The target is a DUF4280 domain-containing protein from Paenibacillus, and the binder is a nanobody; both chains are numbered sequentially.

Target sequence: MSGGGNESATIIAGQGASESYVVAGAIISCNWGTKRMRLKTPLSHGVYIQKQAQLNIGDYMLGTNIMPFERCMSQSNPAVVAAGGIAPCTPIIALPWTNGKTETKVGGLPALLNCSKNSCLYCGTISIEDDGQGV

Starting nanobody: QVQLVESGGGLVQPGGSLRLSCAASGSTFRFYYMGWYRQAPGEQRESVASMNYHGGTNYADSVKGRFTISRDNAKNTVALQMNSLKPEDTAVYYCHAEDSGVDPGDNYWGQGTQVTVSS

In silico complex, binder last:
Amino acid sequence: MSGGGNESATIIAGQGASESYVVAGAIISCNWGTKRMRLKTPLSHGVYIQKQAQLNIGDYMLGTNIMPFERCMSQSNPAVVAAGGIAPCTPIIALPWTNGKTETKVGGLPALLNCSKNSCLYCGTISIEDDGQGV
Amino acid sequence: QVQLVESGGGLVQPGGSLRLSCAASGSTFRFYYMGWYRQAPGEQRESVASMNYHGGTNYADSVKGRFTISRDNAKNTVALQMNSLKPEDTAVYYCHAEDSGVDPGDNYWGQGTQVTVSS
């Protein structure tokens, strides 16, 4: 239930396990963002872990699954450059999450894992910091 | 509640260096978006440098290449190394902290430390 090494909240399934499934309510961040956000799914894929909707690598749509990370600090973002180093986060996320669990399908797509990554066209890396299963 | 205490200000000649430090109290420092601002008399407070909790940085154009922000999460401190100081860098420098958690949070300001660059 708990993570290993007490950095901990993003690692589940035994002592410091390297992989865990991700559910709605998981905490994500962008390395150029100023605020962490929760992953959402308005419509479940019909698969649940302890009553929490399980997610898949297709759960990456802006405004549906991924909310803006408040402000952006990426110099690859023209609005950030124009505003002198920080501007509202307007992520462009064009591809599914990488590093899903190909052996486990949720809604016909690989299950989302805590080690899955995504990216924003403005060179932000989107990581899962908490898989959501402890809420 | 977070309290921020700046130190390291002073008088320095043009071309000199200073290192500002900001000590933060509180239990969740590692999740804070940290920044340094400055305000000269009669002017608006302006952002100088900032760092998100992943270590991503932003600098005002006027200080790029001369100032470096850094943080030490074990000691709950953020620092601003100021090199090649110019008279226009003269201002009160303020430490600022903002919670980057998923819930709404407050932001906090230090009391300020004076930096004066004069021959």

Every structure and every binding outcome in what follows is computed, a model's expectation and not a laboratory measurement.

## Trial 1: position 58

The first edit puts valine in place of Asn58, in the nanobody's second binding loop, and the change seems to help: the model predicts a better binder than the start. In the starting design, Asn58 rests against the target's Gly85. Valine keeps that contact and adds one with the target's Met73. Nearby, the binder's Tyr53 also picks up a hydrogen bond to the target's Ser29. A likely reason for the gain is that valine is nonpolar, as is Met73, so the two suit each other better than a polar asparagine would. Val58 goes into the current lead.

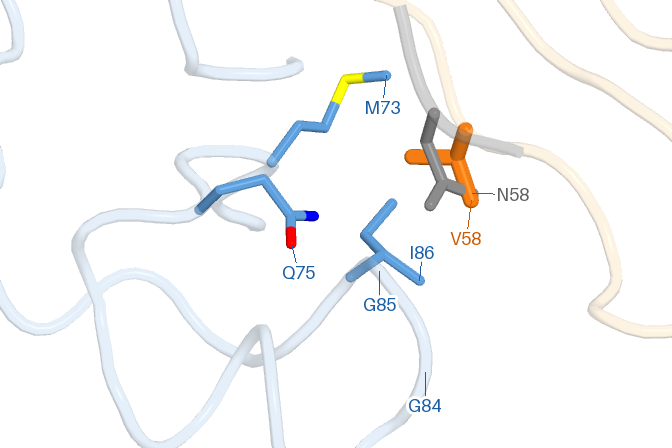
Close-up of valine in place of Asn58, with the old side chain in gray, the new one in orange, and target residues including Met73, Gly84, Gly85 and Ile86 in blue. Each close-up shows one of several predicted models, with close polar atoms joined by dashes; a bond that most other predictions lack is treated as absent in the text.

## Trial 2: position 56

Next entry: lysine in place of Gly56, also in the second loop. Predicted effect: favorable for binding. Glycine has no side chain, and here it only grazes the target's Trp32 and Met73. Lysine lies against Asn31 and Trp32 of the target, and the binder's Tyr33 gains a contact with the target's Ile86. The simplest inference is size: a long side chain covers target surface that glycine leaves open. Lys56 joins Val58 in the current lead.

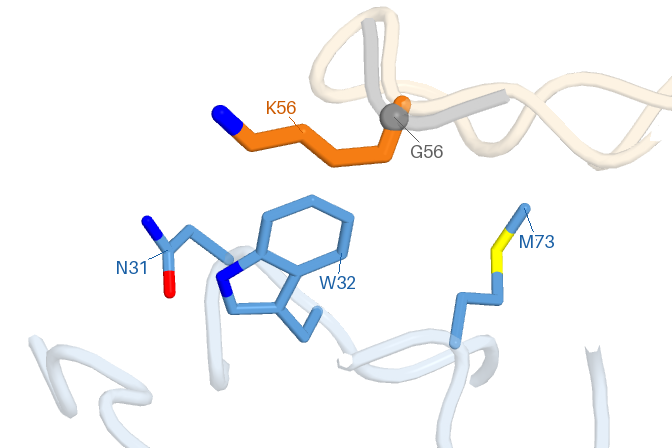
Close-up of lysine in place of Gly56, with the target's Asn31, Trp32 and Met73.

## Trial 3: position 54

Against the target, leucine in place of His54 makes for a worse binder, the model predicts. This residue is in the second loop too. In the current lead, His54 hydrogen-bonds to the target's Ser29 and sits against Asn31. Leucine keeps the Asn31 contact and loses the hydrogen bond. That fits the chemistry, since leucine's side chain is nonpolar and cannot form one, and this may well be what costs the candidate. The lead keeps His54.

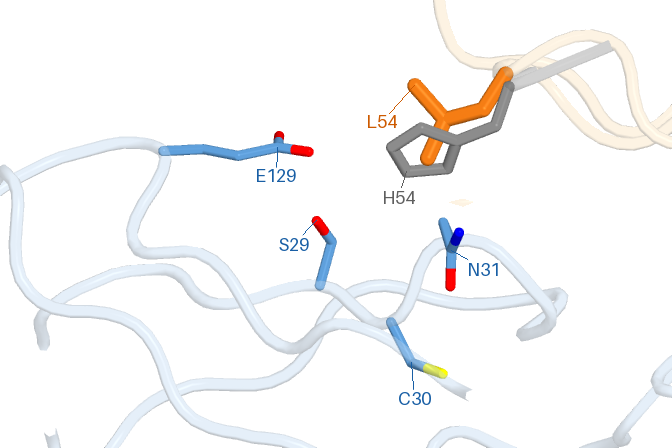
Close-up of leucine in place of His54, with the target's Ser29, Cys30, Asn31 and Glu129.

## Trial 4: position 102

Now the third binding loop. The entry is leucine in place of Val102, and the predicted result is no real change from the current lead. Valine touches four target residues: Ile27, Arg36, Met37 and Arg38. Leucine, also nonpolar and only a little larger, holds on to the first three. Around it, though, the modelled loop loses several hydrogen bonds: one from the Ser100 side chain to the backbone of the target's Thr34, and two from the binder's own backbone, at Gly101 and Asp103, to the target's Lys35. Such losses might be expected to hurt, and the contacts don't explain why the ranking holds steady. Val102 stays.

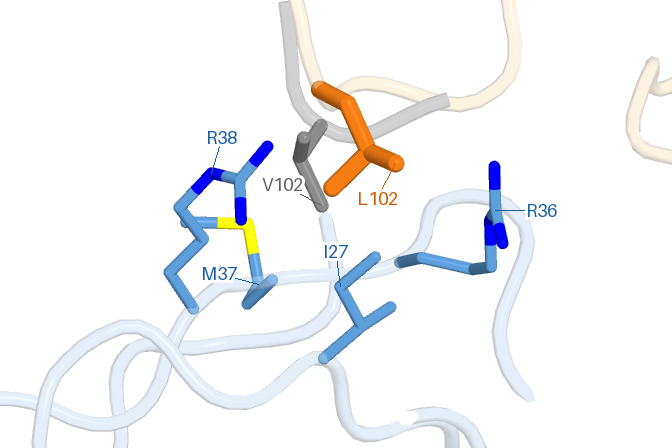
Close-up of leucine in place of Val102, with the target's Ile27, Arg36, Met37 and Arg38.

## Trial 5: position 53

In our computational screen, phenylalanine in place of Tyr53 is predicted to leave binding about where it was. Tyr53 is in the second loop, where it hydrogen-bonds to Ser29 and Glu129 of the target and leans on Arg36 and Glu129. Phenylalanine is the same ring without the hydroxyl. Both hydrogen bonds go, and so does the Glu129 contact, while the ring now lies against Ser29, Lys35 and Arg36. Perhaps the aromatic ring matters more here than the hydroxyl does. The edit is not carried forward.

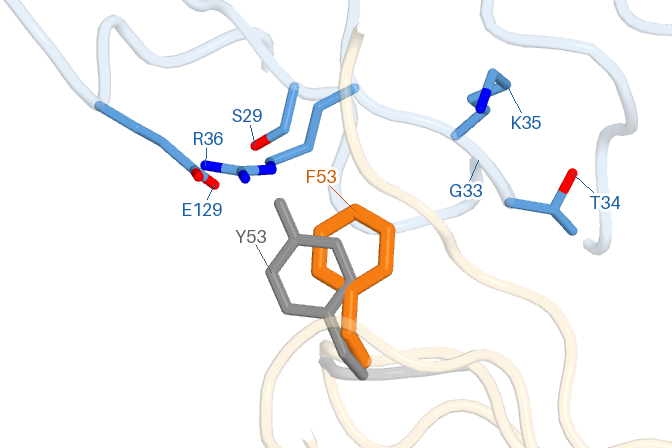
Close-up of phenylalanine in place of Tyr53, with target residues including Ser29, Lys35, Arg36 and Glu129.

## Trial 6: positions 53, 54 and 99

This candidate combines phenylalanine in place of Tyr53, serine in place of His54, and asparagine in place of Asp99 in the third loop. Together they seem to do nothing much to predicted binding. Phe53 rests on the target's Ser29 and Arg36. Ser54 gives up the bond to Ser29, but its side chain hydrogen-bonds to the backbone of Asn31 instead. At 99, the aspartate's backbone hydrogen bond to the target's Lys35 disappears, and asparagine only skims that lysine. Small gains and losses could be cancelling, and a triple edit cannot tell us which. The current lead stands.

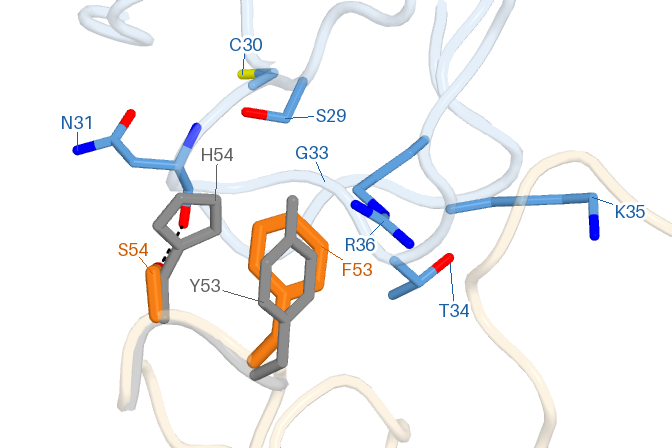
Close-up of phenylalanine in place of Tyr53 and serine in place of His54, with target residues including Ser29, Asn31, Lys35 and Arg36.

## Trial 7: position 54

Here is one of those edits by itself: serine in place of His54. Predicted effect: neutral for binding. As before, the histidine's hydrogen bond to Ser29 is exchanged for one from the serine side chain to the backbone of the target's Asn31, and the contact with Asn31 remains. Tyr53 next door resettles. It leaves Glu129 and its bond to Ser29, hydrogen-bonds to the backbone of Cys30, and lies against Ser29 and Gly33. Compare this with leucine at the same position: serine is polar and can still hydrogen-bond, which may be why it holds level where leucine slipped. The lead is unchanged.

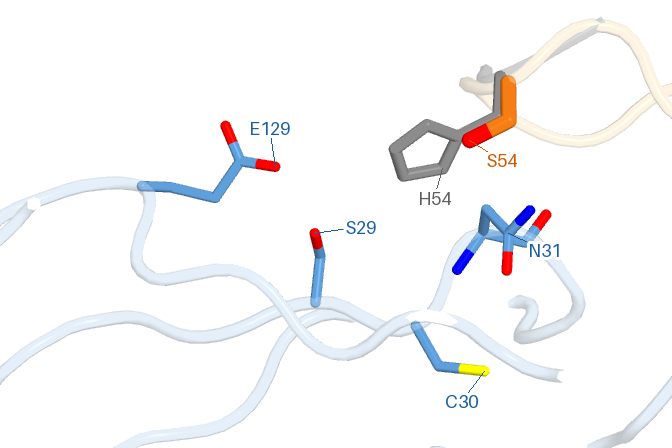
Close-up of serine in place of His54, with the target's Ser29, Cys30, Asn31 and Glu129.

## Trial 8: positions 33, 52 and 54

Three edits again: phenylalanine in place of Tyr33 in the first loop, glycine in place of Asn52, and lysine in place of His54, the last two in the second loop. Against the target, they make for a far worse binder, by the model's estimate. Phe33 keeps the tyrosine's contacts with Thr34, Met73 and Ile86. Lys54 gains a salt bridge with the target's Glu129, though Tyr53 loses its own contacts there. The starkest change is at 52. The asparagine side chain hydrogen-bonds to the backbone of the target's Asn31 and Gly33, and glycine has no side chain to do that. It is a natural suspect, but this candidate doesn't isolate it. None of the three is kept.

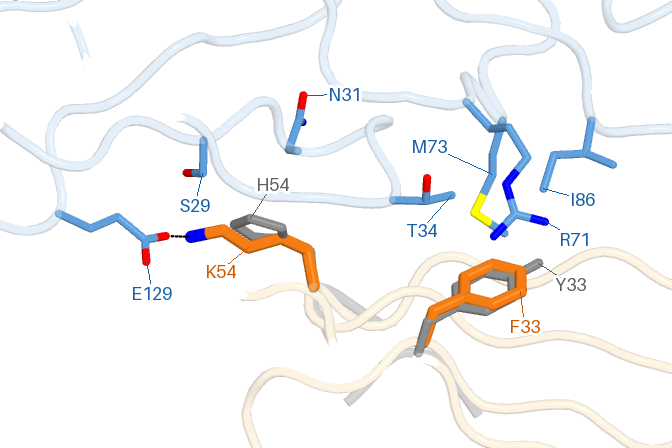
Close-up of phenylalanine in place of Tyr33 and lysine in place of His54, with target residues including Ser29, Asn31, Met73 and Glu129.

## Trial 9: position 56

Back to 56, with serine in place of Lys56. The predicted result is a regression from the current lead. Serine does find something to do: its side chain hydrogen-bonds to the backbone of the target's Asn31, and it touches Trp32 and Met73. Lysine, for its part, lies along Asn31 and Trp32. So a new hydrogen bond does not make up the difference, and the likeliest reason is again size, with the short serine covering less of the surface than the long lysine. Lys56 stays.

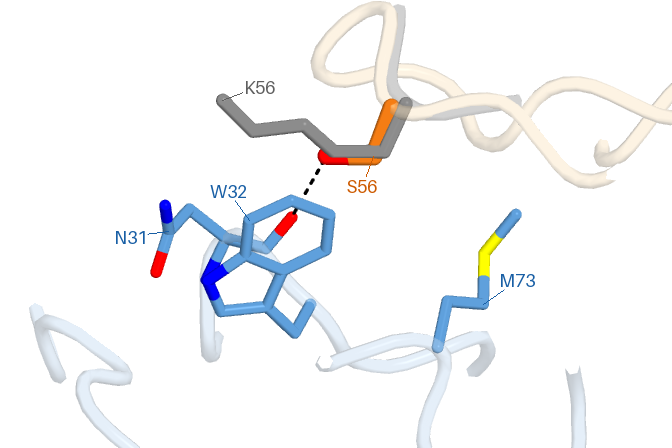
Close-up of serine in place of Lys56, with the target's Asn31, Trp32 and Met73.

## Trial 10: position 102

In our computational screen, tyrosine in place of Val102 is predicted to weaken binding. The ring still meets Ile27, Met37 and Arg38 of the target, but the contact with Arg36 is gone. Ser100 loses its side-chain hydrogen bond to the backbone of Thr34, while Tyr53 gains a contact with Ser29. Leucine was tolerated here, so a modest increase in size is acceptable; a bulky aromatic ring is probably too much for this spot. Val102 remains in the lead.

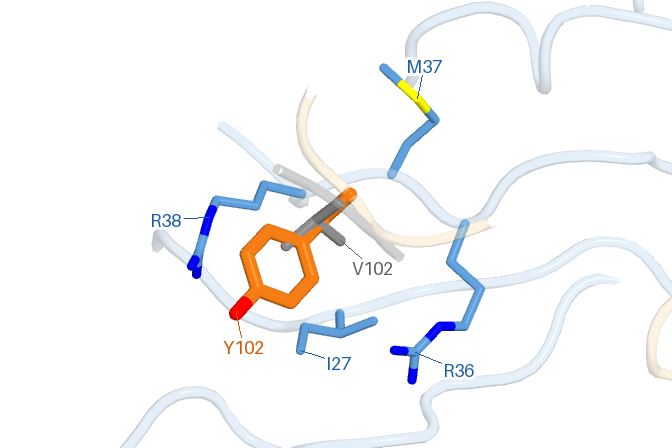
Close-up of tyrosine in place of Val102, with the target's Ile27, Arg36, Met37 and Arg38.

## Trial 11: positions 54, 99 and 100

This candidate carries serine in place of His54, asparagine in place of Asp99, and aspartate in place of Ser100. The combination seems to help, with the model predicting a better binder than the current lead. Ser54 and Tyr53 behave as they did when serine was tried by itself, and Asn99 again loses the backbone bond to Lys35. What is new is at 100, in the third loop. The serine's side-chain bond to the backbone of Thr34 goes, the backbone-to-backbone bond with the target's Arg36 stays, and aspartate adds a salt bridge with Arg36. Opposite charges make that attractive. Since Ser54 was neutral alone, and Ser54 with Asn99 was neutral alongside Phe53, suspicion falls on Asp100, but no candidate tests it alone. All three edits enter the lead.

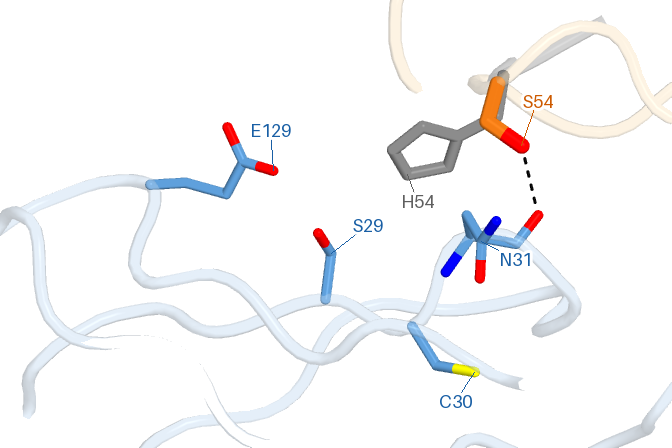
Close-up of serine in place of His54, with the target's Ser29, Cys30, Asn31 and Glu129.

## Trial 12: position 33

Entry: phenylalanine in place of Tyr33, this time by itself. Predicted effect: neutral for binding. The ring keeps its contacts with the target's Thr34, Met73 and Ile86, and touches Arg71 as well. Tyrosine's hydroxyl makes no hydrogen bond to the target in the current lead, so losing it probably costs little. The lead keeps Tyr33.

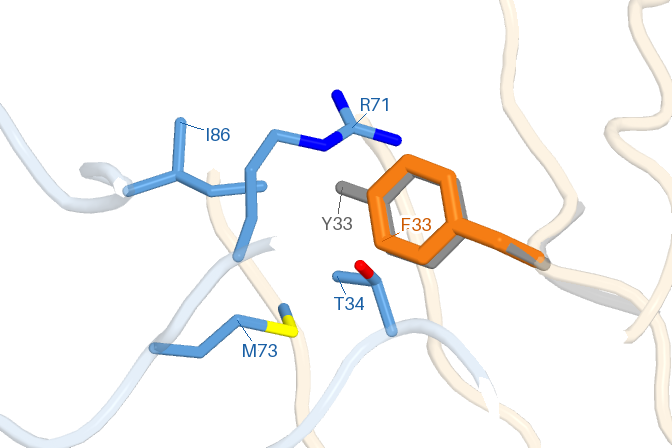
Close-up of phenylalanine in place of Tyr33, with the target's Thr34, Arg71, Met73 and Ile86.

## Trial 13: positions 53, 100 and 102

The edits are proline in place of Tyr53, tyrosine in place of Asp100, and isoleucine in place of Val102. Against the target, they make for a far worse binder, the model predicts, and it can no longer place the nanobody reliably, so there are no new contacts to read. We can only look at what was at stake. Tyr53 spans Ser29, Gly33, Thr34, Lys35 and Arg36 and hydrogen-bonds to the backbone of Cys30. Asp100 holds its salt bridge with Arg36, and Val102 touches Ile27 and Arg36. Proline and tyrosine cannot supply that negative charge or that aromatic reach at their respective positions, but the blame cannot be divided. The lead stands.

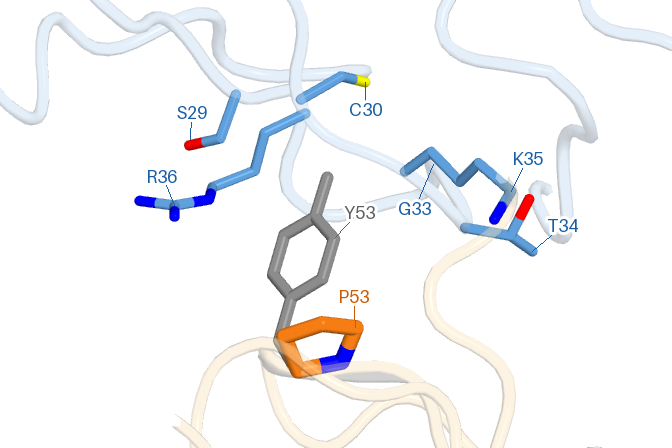
Close-up of proline in place of Tyr53, laid onto the earlier design's pose, with target residues including Ser29, Cys30, Lys35 and Arg36.

## Trial 14: positions 31, 52 and 101

This entry has glutamate in place of Phe31 in the first loop, tryptophan in place of Asn52, and tyrosine in place of Gly101 in the third loop. Predicted result: a large regression from the current lead, again with no dependable placement. In the lead, Phe31 lies on the target's Arg36, Asn52 hydrogen-bonds to the backbone of Asn31 and Gly33 and touches Met73, and Gly101 just brushes Lys35 and Arg36. Swapping a compact asparagine for a large tryptophan could easily disrupt a close fit, yet any of the three might be responsible. None is adopted.

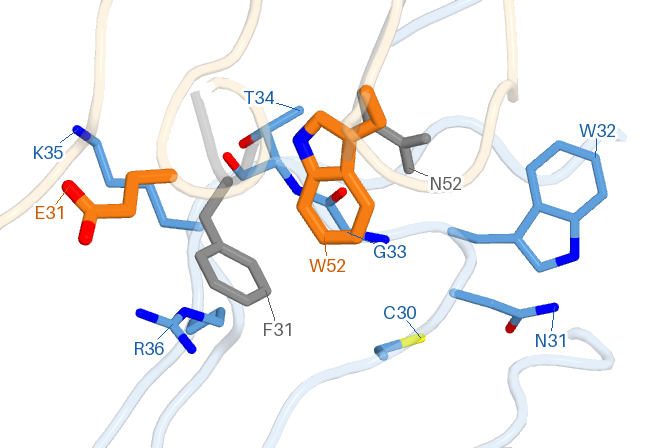
Close-up of tryptophan in place of Asn52 and glutamate in place of Phe31, laid onto the earlier design's pose, with target residues including Asn31, Gly33 and Arg36.

## Trial 15: position 53

In our computational screen, aspartate in place of Tyr53 is predicted to weaken binding severely, and here the edit stands alone. The model finds no trustworthy pose, so only the lost contacts can be described: the tyrosine's broad coverage from Ser29 to Arg36, and its bond to the backbone of Cys30. Negative charge near the target's Lys35 and Arg36 might sound promising, but it evidently doesn't compensate in the model. The probable reason is the loss of the large aromatic ring, which phenylalanine preserved. Tyr53 stays.

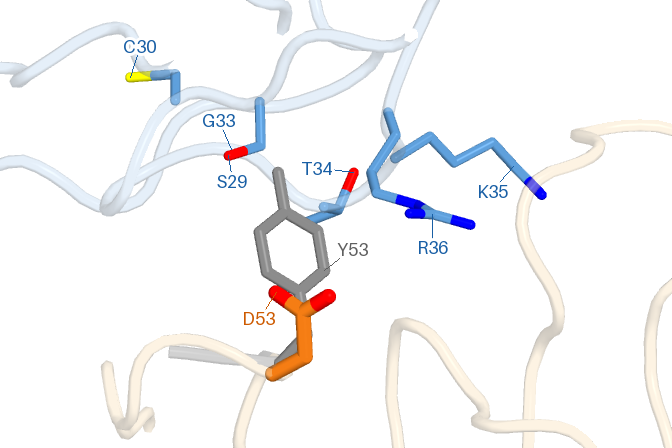
Close-up of aspartate in place of Tyr53, laid onto the earlier design's pose, with target residues including Ser29, Cys30, Lys35 and Arg36.

## Trial 16: position 101

Tyrosine in place of Gly101, now without companions, seems to hurt: predicted binding is worse than the current lead's. The new ring does find the target's Met37. But Asp100 beside it loses its backbone-to-backbone hydrogen bond with Arg36, even as it gains a packing contact there. A plausible reading is that a bulky side chain, where glycine had none, pushes the third loop out of its best arrangement. Gly101 is retained.

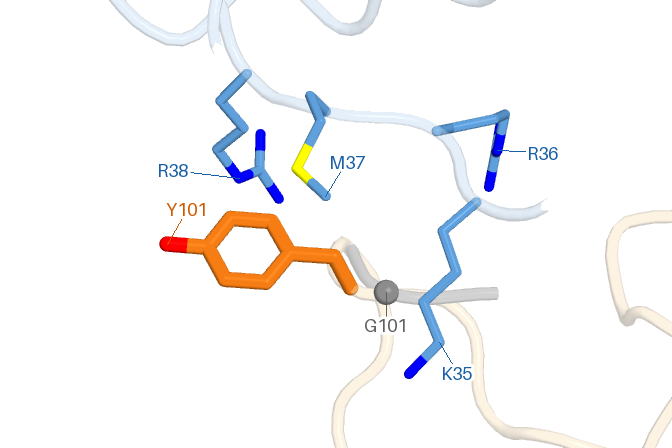
Close-up of tyrosine in place of Gly101, with the target's Lys35, Arg36, Met37 and Arg38.

## Trial 17: position 50

Entry: methionine in place of Ser50, at the second loop. Predicted effect: neutral for binding. Serine comes only marginally near the target's Met73, and methionine does no better despite its greater length. With so little contact either way, there is probably not much here to win or lose. Ser50 stays.

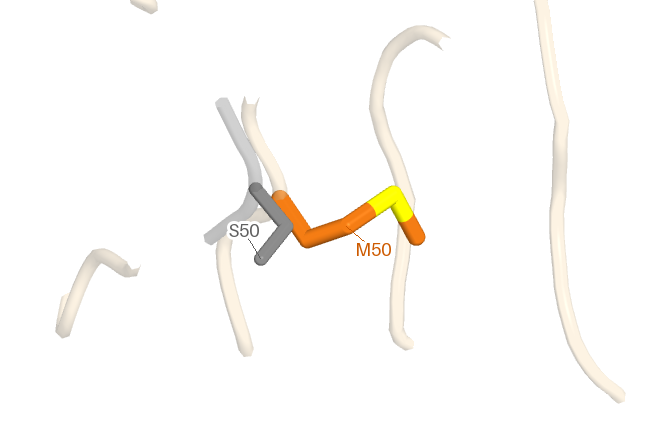
Close-up of methionine in place of Ser50, with no target residue close enough to be drawn.

## Trial 18: positions 31, 53 and 56

The candidate has serine in place of Phe31, lysine in place of Tyr53, and leucine in place of Lys56. Against the target, it makes for a far worse binder by prediction, with no reliable pose. The lead's Phe31 contact with Arg36, Tyr53's wide footprint, and Lys56's contacts with Trp32 and Met73 are all put at risk together. Lysine at 53 brings positive charge towards the target's Lys35 and Arg36, which should repel it, but the three effects can't be separated. The lead holds.

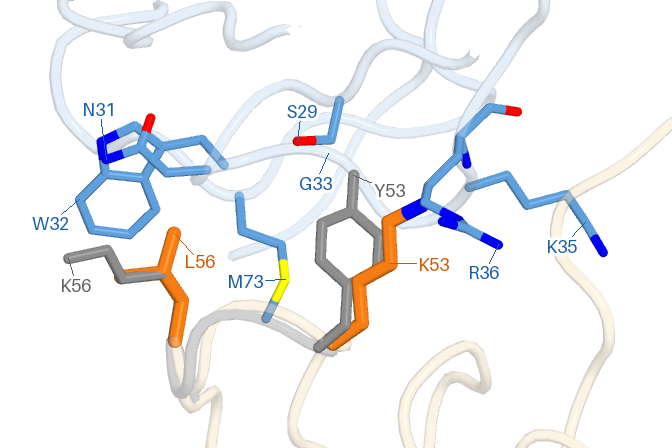
Close-up of lysine in place of Tyr53 and leucine in place of Lys56, laid onto the earlier design's pose, with target residues including Trp32, Lys35, Arg36 and Met73.

## What this target wants

The best design is therefore the lead from Trial 11, carrying Ser54, Lys56, Val58, Asn99 and Asp100, and it is predicted to bind far better than the start.

Final nanobody: QVQLVESGGGLVQPGGSLRLSCAASGSTFRFYYMGWYRQAPGEQRESVASMNYSGKTVYADSVKGRFTISRDNAKNTVALQMNSLKPEDTAVYYCHAENDGVDPGDNYWGQGTQVTVSS

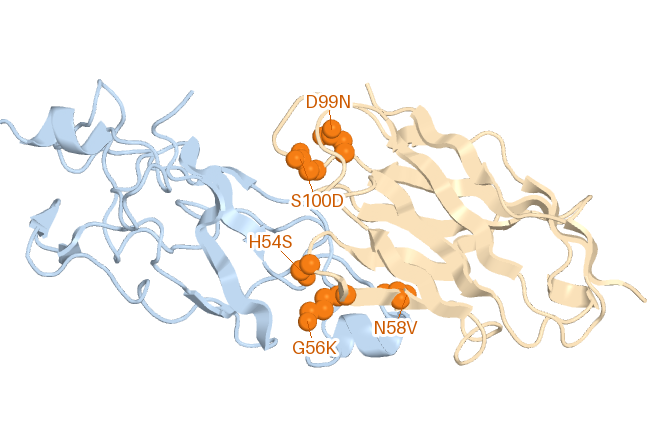
The whole final complex, with the target in pale blue, the nanobody in pale orange, and the side chains that differ from the start as orange spheres.

The second loop carries much of this modelled interface. At 53, the predictions favor a large aromatic side chain: phenylalanine matched tyrosine, while aspartate alone was ruinous. Proline and lysine also appeared there in failing combinations. At 54, they favor a small or medium polar residue that can hydrogen-bond, and disfavor leucine. At 56, a long lysine beats both glycine and serine, and at 58, nonpolar valine suits Met73 better than asparagine does. Asn52 looks worth keeping for its bonds to the target's backbone, although both replacements were tried only in company.

In the first loop, position 33 wants an aromatic ring, with or without the hydroxyl. Phe31 sits on Arg36, and both candidates that replaced it fell badly, but never through that edit alone.

In the third loop, a negative charge at 100 probably pays off by pairing with the target's Arg36, with the caveat that it arrived alongside two other edits. Position 101 favors glycine and resists bulk. Position 102 favors a modest nonpolar side chain, valine or leucine, over tyrosine. Glu98, never edited, is modelled in a salt bridge with the target's Arg71, so there is no evidence here for changing it.

The broad lesson is to match the target patch by patch: aromatic rings and nonpolar side chains around Met73 and the loop from Ser29 to Arg36, negative charge where an arginine can meet it, and no bulk where the third loop lies close.